Varying a minibinder against a sigma-70 region domain protein

The surface covered by this binder was mostly helical, a patch of aliphatic and aromatic side chains with a lysine and an arginine nearby. It belonged to a sigma-70 region domain containing protein from metagenomes, and the sequence shown may be just one domain of it. All structures and effects on binding described here came from computational prediction, and none was measured in a laboratory.

Target sequence: MEYTEIREYLERNNEPQLTPDELDHVAMCCEHISWWYHEGYPLGSFLTAVVRNDLMEAVFQADYINSKALKLYAWFLTWCLPADWRQKANGL

Starting minibinder, 94 residues: SAEEELQAQLLELAENGADFHLIIFYGDLRYEAEEGEYSAEEGKASFQKMLKAFRKKFLKRGMDEAALDEILEDMQEEFDEIIEEIEELLAAAQ

Predicted starting complex, target first:
């Protein structure tokens, strides 16, 4: 899924009312998750926790923007990635 | 006050974290239902394990126990609704 598609998806689902700059940041992180899923792109510690199903660690590692965006990452993982993303994360 | 600000920050984080967990659980259960691997018993056990860890972590951070327990009750109610929805999906697919 390409950045522009991700960014439009986040805009439509911006219940947390992130600013445009904050949405740009979250969209970039979601694109990194997509690159990880398709190509094995290396993720930082927060996004690694998100995809490894280390949900409690993701909650506590989130910075201010990401703490507000947790629902958006969950929606992205659930609706925008192929359903087997969890099995793929087991190798992290 | 500093304490009131800490509790407000922890409450916001816990509410956001609750939504995060519930959405992921919904996606997992929906996927399992689509693949013919759905188990209400296993899903419920996994959810209870998550609730215990969630409670422990926020108490460790100093969150007010009554406020936290209220969030956990709301999470349980929403999870019960998720289970009901998944089972209606499976029944409709027969």
């Amino acid at each position: 899924m390409e950045y522009t598609e991700i960014r439009e998806y986040l805009e439509r689902n911006n219940e947390p009312q992130l600013t445009p700059d904050e949405l740009d940041h979250v969209a970039m992180c979601c694109e990194h998750i997509s690159w990880w899923y398709h190509e094995g792109y290396p993720l930082g510690s927060f996004l690694t926790a998100v995809v490894r199903n280390d949900l409690m660690e993701a909650v506590f590692q989130a910075d201010y923007i990401n703490s507000k965006a947790l629902k958006l990452y969950a929606w992205f993982l659930t609706w925008c990635l192929p359903a087997d993303w969890r099995q793929k994360a087991n190798g992290l | 006050s500093a304490e009131e600000e800490l509790q407000a920050q922890l409450l916001e984080l816990a509410e956001n974290g609750a939504d995060f967990h519930l959405i992921i659980f919904y996606g997992d259960l929906r996927y399992e239902a689509e693949e013919g691997e759905y188990s209400a018993e296993e899903g419920k056990a996994s959810f209870q394990k998550m609730l215990k860890a969630f409670r422990k972590k926020f108490l460790k951070r100093g969150m007010d126990e009554a406020a936290l327990d209220e969030i956990l009750e709301d999470m349980q109610e929403e999870f019960d609704e998720i289970i009901e929805e998944i089972e209606e999906l499976l029944a409709a697919a027969q």

The binder met this surface with its first two helices. Each round made substitutions in the best design so far and was judged against it.

Round 1 tried I23W/F58M. In the binder's first helix, Ile23 lay against target Lys71, Ala74 and Trp75, and in its second, Phe58 touched target Phe60. The variant was predicted to bind far worse and was dropped. It could not be placed reliably on the target. Tryptophan may have been too bulky, but the lost phenylalanine ring could also have mattered.

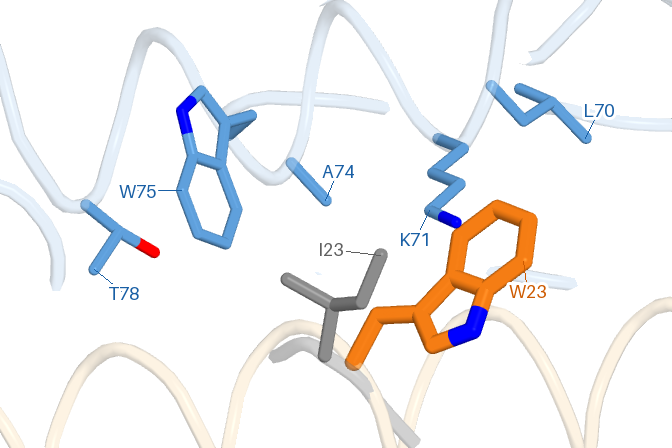
I23W beside target Lys71, Ala74 and Trp75, with the old side chain gray, the new one orange and target residues blue. Throughout, dashed lines are the polar contacts of just the one model drawn; some don't hold up in repeat predictions, and the text doesn't count them.

Round 2 made L13P/I24V in the first helix, where Leu13 had touched target Val59 and Phe60, and Ile24 target Leu55 and Ala74. Predicted affinity fell sharply, and the starting design stayed. No dependable binding arrangement emerged. Proline tends to break helices and valine fills less space than isoleucine, so either could have been responsible.

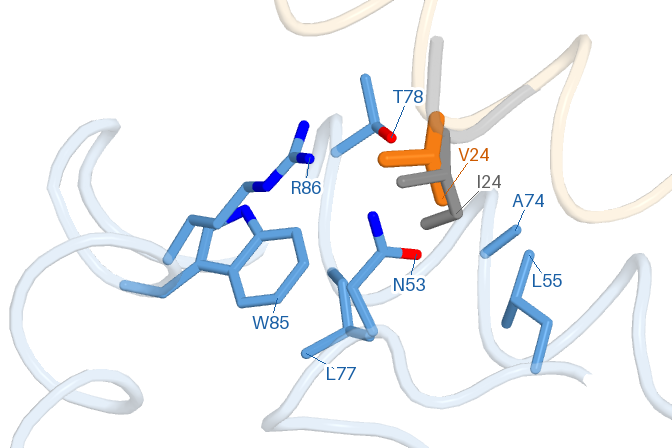
I24V among target Leu55, Ala74 and Leu77.

Round 3 combined I23E/D28E. Binder Ile23 rested on target Lys71, Ala74 and Trp75, while Asp28, farther along the helix, formed a salt bridge with target Arg86. This pair was predicted to bind far more tightly and was carried forward. Glu23 still touched Lys71 and hydrogen-bonded to Trp75, and Glu28 lay against Arg86. New hydrogen bonds joined the binder's Ile24 backbone to Arg86 and its Tyr31 to target Gln87. Glutamate can accept a hydrogen bond from a tryptophan ring, which isoleucine cannot, though neither substitution was tested alone.

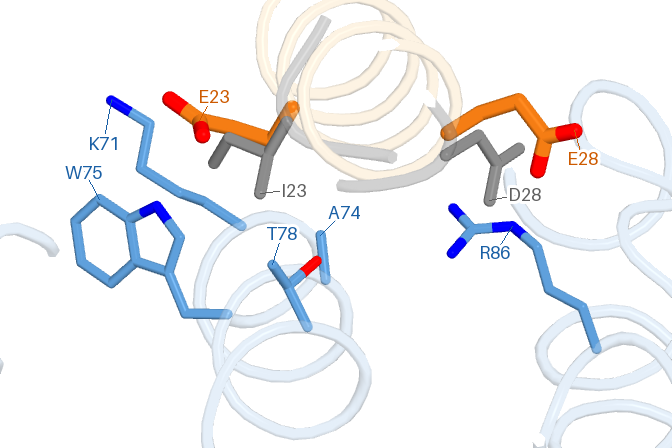
I23E and D28E with target Lys71, Trp75 and Arg86.

Round 4 tested Y31S, at a first-helix tyrosine that touched target Ala83 and hydrogen-bonded to target Gln87. The substitution was predicted to be strongly deleterious and was discarded. The modelled complex was too uncertain to interpret, but serine was probably too short to cover this end of the site.

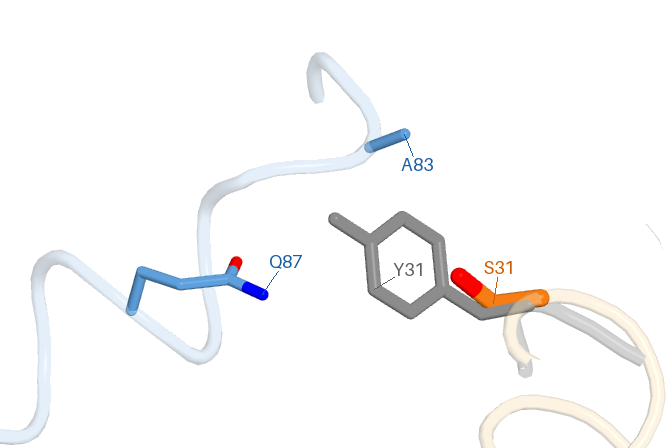
Y31S laid onto the earlier design's pose, near target Ala83 and Gln87.

Round 5 changed both helices with H21V/K57Q. Binder His21 had contacted target Leu55 and Met56, and binder Lys57 target Met56 and Phe60. Predicted affinity rose, and both substitutions were kept. Val21 touched only Leu55, while Gln57 retained both of the lysine's partners. Binder Met50 now reached Leu55, and the backbone hydrogen bond to target Arg86 moved from binder Ile24 to Gly27. This nonpolar patch may have preferred less polarity and charge beside it, although the two contributions could not be separated.

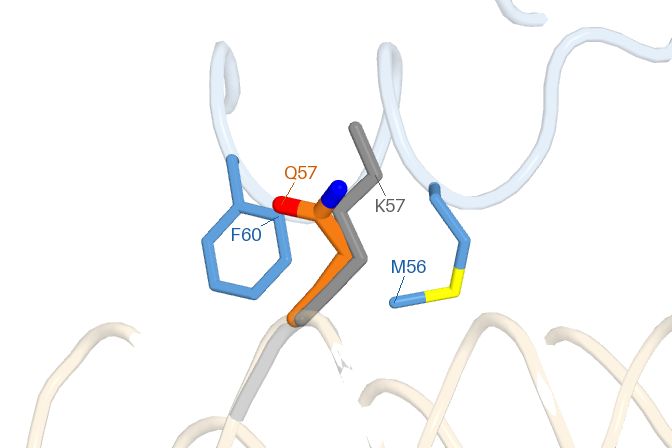
K57Q next to target Met56 and Phe60.

Round 6 introduced E23I/R61I. Binder Glu23 had hydrogen-bonded to target Trp75, and Arg61, in the second helix, had leaned on target Phe60. The design was predicted to bind far more weakly and was set aside. Ile23 regained its original contacts and Ile61 still met Phe60, but the bond to Trp75 was gone, as was one from binder Asn16 to target Ser67. Together with round 3, this suggested that Glu23 mattered, without ruling out a cost at position 61.

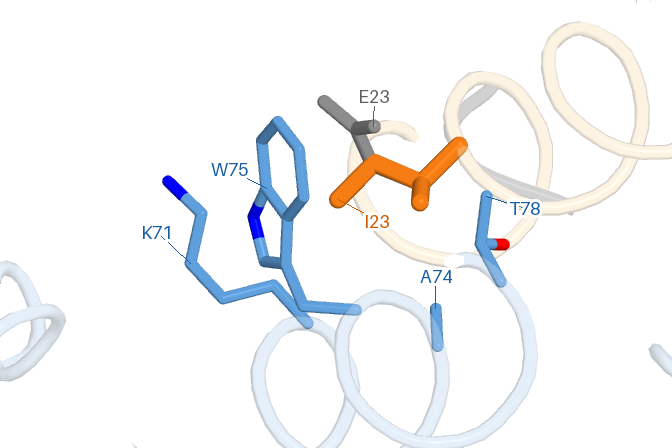
E23I facing target Lys71, Ala74 and Trp75.

Round 7 placed M50W/R61V in the second helix, where Met50 touched target Leu55 and Met56, and Arg61 target Phe60. The pair was expected to hurt binding greatly and was not kept. Both new residues held the same partners, while binder Tyr31 lost contact with target Arg86 and binder Phe58 with Met56. A large tryptophan might have shifted the fit, or valine, which favors helices less than arginine does, might have unsettled the binder.

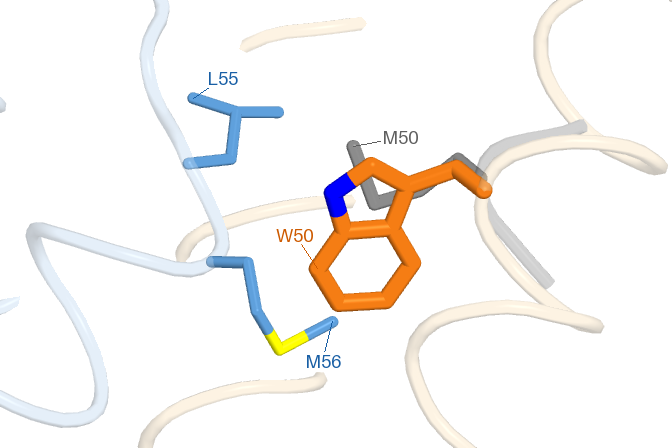
M50W beside target Leu55 and Met56.

Round 8 made the single substitution I24M, where the binder's isoleucine sat against target Leu55 and Ala74. The variant was predicted to bind better and became the best design so far. Met24 kept both contacts and added target Leu77. Binder Phe25 also met Leu55 and binder Glu28 formed a salt bridge with target Arg86, though binder Asn16 lost a hydrogen bond to target Ser67. The longer, unbranched methionine probably reached nonpolar surface that isoleucine could not.

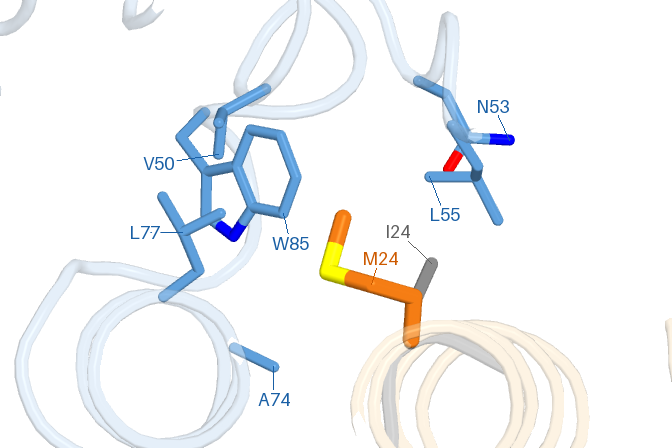
I24M among target Leu55, Ala74 and Leu77.

Round 9 applied G17V/F20S to the first helix. Gly17 only grazed target Val59 and Leu70, whereas Phe20 sat among target Val50, Leu55, Ala58, Val59, Leu70 and Ala74. Predicted affinity fell steeply, so neither was retained. No trustworthy pose was found. Serine likely left a hydrophobic hollow empty, and valine may also have crowded a spot where glycine fitted.

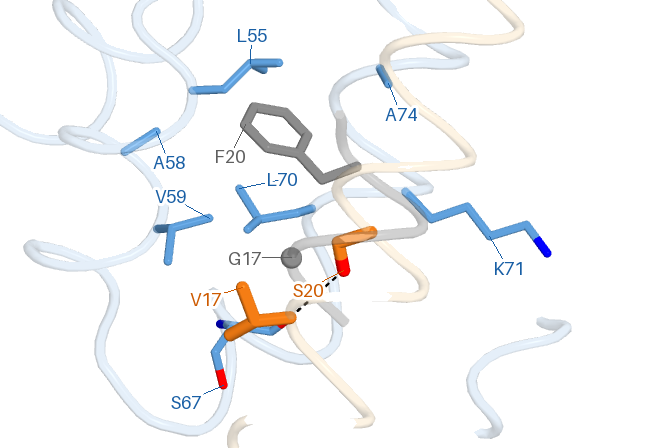
F20S and G17V with target Leu55, Ala58, Val59, Leu70 and Ala74.

Round 10 examined V21I/A53E. Binder Val21 touched target Leu55, and Ala53, in the second helix, scarcely reached target Met56. The pair was predicted to be roughly neutral and was not adopted. Ile21 and Glu53 repeated those contacts, and binder Asn16 regained its bond to target Ser67. The added atoms apparently found little more to grip.

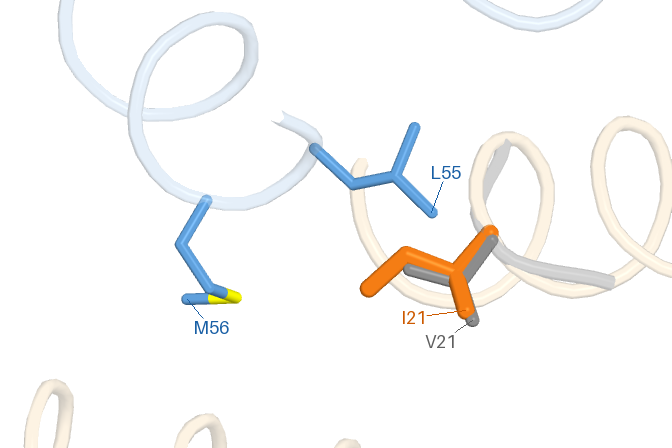
V21I near target Leu55 and Met56.

Round 11 turned to D19E/R30K in the first helix. Asp19 formed a salt bridge with target Lys71, and Arg30 lay along target Trp79. Predicted affinity stayed about level, leaving the best design so far in place. Glu19 and Lys30 preserved these interactions, presumably because each kept the same charge and enough reach.

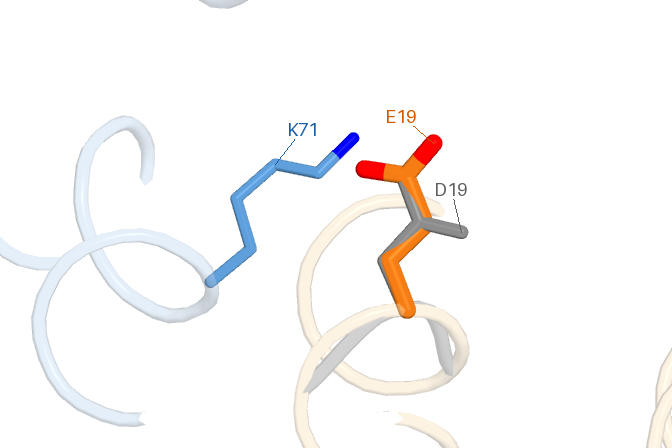
D19E opposite target Lys71.

Round 12 tried M50L, at a binder methionine touching target Leu55 and Met56. It was expected neither to help nor to hurt appreciably, and Met50 stayed. Leucine met the same partners, although binder Phe20 lost target Val50 and binder Gln57 lost Met56. Either medium-sized nonpolar side chain seemed adequate.

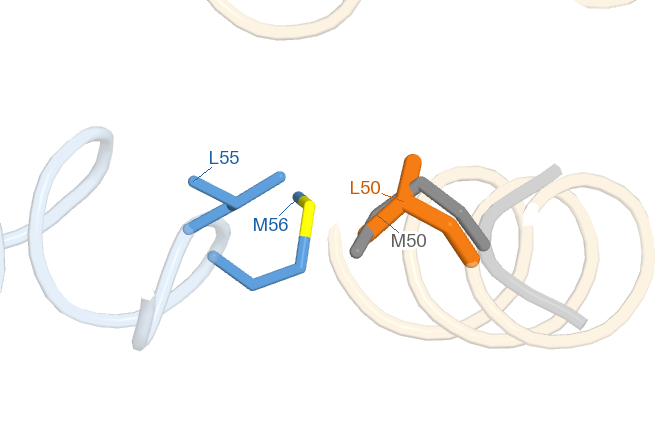
M50L beside target Leu55 and Met56.

Round 13 paired F25Y/Y31R. Binder Phe25 touched target Leu55, while binder Tyr31 contacted target Ala83 and Arg86 and hydrogen-bonded to target Gln87. The variant was predicted to bind about as well and was not carried forward. Tyr25 still met Leu55. Arg31 gave up the tyrosine's contacts and put a positive charge near Arg86, which lost its bond to binder Gly27 but gained contact with binder Glu28. These contacts did not explain why so little changed.

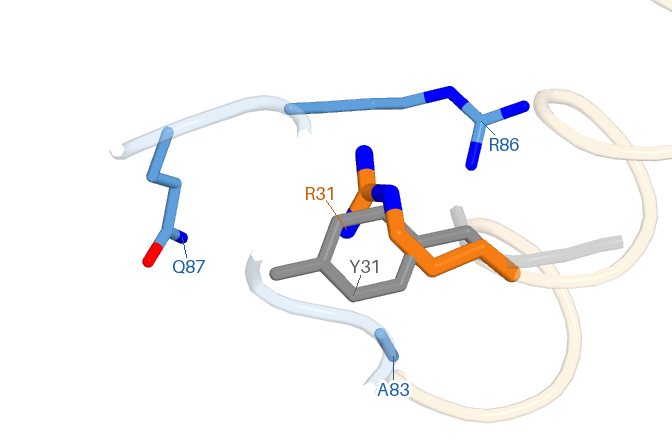
Y31R from the paired variant, with target Ala83, Arg86 and Gln87.

Round 14 took Y31R alone, again replacing the tyrosine beside target Ala83, Arg86 and Gln87. It too was predicted to be about neutral, and Tyr31 remained. The same contact shifts recurred, implying that F25Y had hidden no large effect. Given the serine result, a long side chain may have mattered more here than the bond to Gln87, although serine was tested in an earlier design.

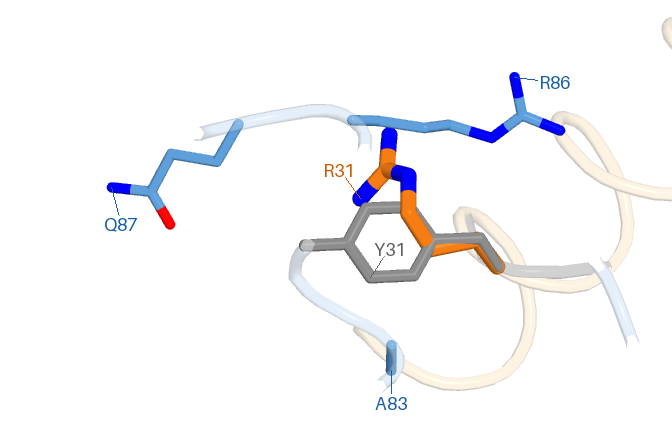
Y31R alone, with target Ala83, Arg86 and Gln87.

Round 15 introduced G27P/R61A. The backbone of binder Gly27 hydrogen-bonded to target Arg86, and binder Arg61 rested on target Phe60. The design was predicted to bind more weakly and was dropped. Pro27 touched target Thr78 instead of bonding to Arg86, Ala61 hardly reached Phe60, and binder Arg30 left target Trp79. Helix distortion by proline and reduced cover of Phe60 were both plausible causes.

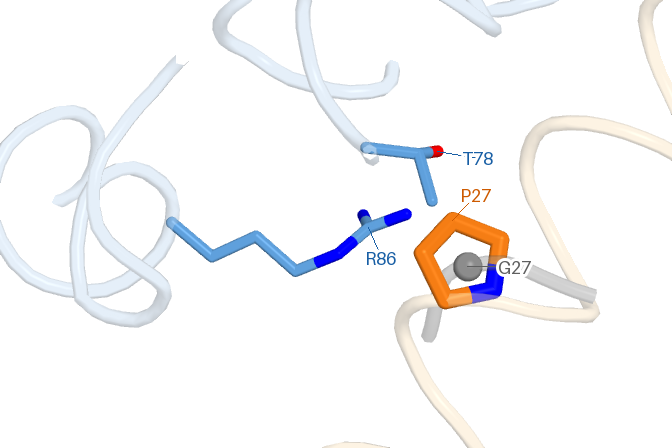
G27P near target Thr78 and Arg86.

Round 16 tested V21I/M24L. Binder Val21 touched target Leu55, and binder Met24 target Leu55, Ala74 and Leu77. The pair was predicted to be strongly deleterious and was discarded. Ile21 stayed on Leu55, while Leu24 traded Leu77 for target Trp85 and took over the backbone bond to target Arg86 from binder Gly27. Binder Glu28 lost its salt bridge and binder Phe25 its contact with Leu55. Since V21I had been tolerated in round 10, the branched leucine was the likelier cause.

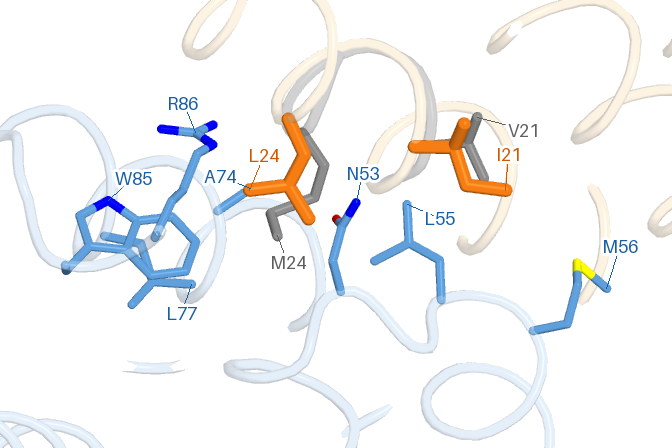
M24L and V21I with target Leu55, Ala74, Leu77, Trp85 and Arg86.

The best design overall came from round 8. It carried H21V/I23E/I24M/D28E/K57Q and was predicted to bind far better than the start, with a confidently modelled interface.

Final sequence: SAEEELQAQLLELAENGADFVLEMFYGELRYEAEEGEYSAEEGKASFQKMLKAFRKQFLKRGMDEAALDEILEDMQEEFDEIIEEIEELLAAAQ

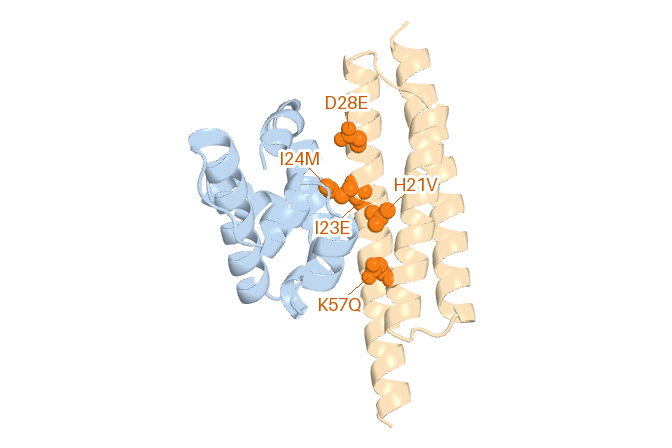
The whole final complex, with the target pale blue, the binder pale orange and side chains that differ from the start as orange spheres.

For this target, the predictions favored a nonpolar center, with binder Phe20 among the target's aliphatic residues and a flexible Met24 reaching target Leu77. Around them, valine or isoleucine served at binder position 21, an aromatic ring at 25, and methionine or leucine at 50. Binder Leu13, Phe54, Gln57, Phe58 and Arg61 covered the patch formed by target Met56, Val59 and Phe60.

At the rim, the predictions favored an acidic residue at binder position 19 for target Lys71, glutamates at 23 and 28 for target Trp75 and Arg86, arginine or lysine at 30, and a long side chain at 31. They argued against serine at 31 and probably leucine at 24. On the weaker evidence of paired substitutions, they also discouraged proline in the first helix, shrinking Phe20 or Arg61, and tryptophan at 23 or 50.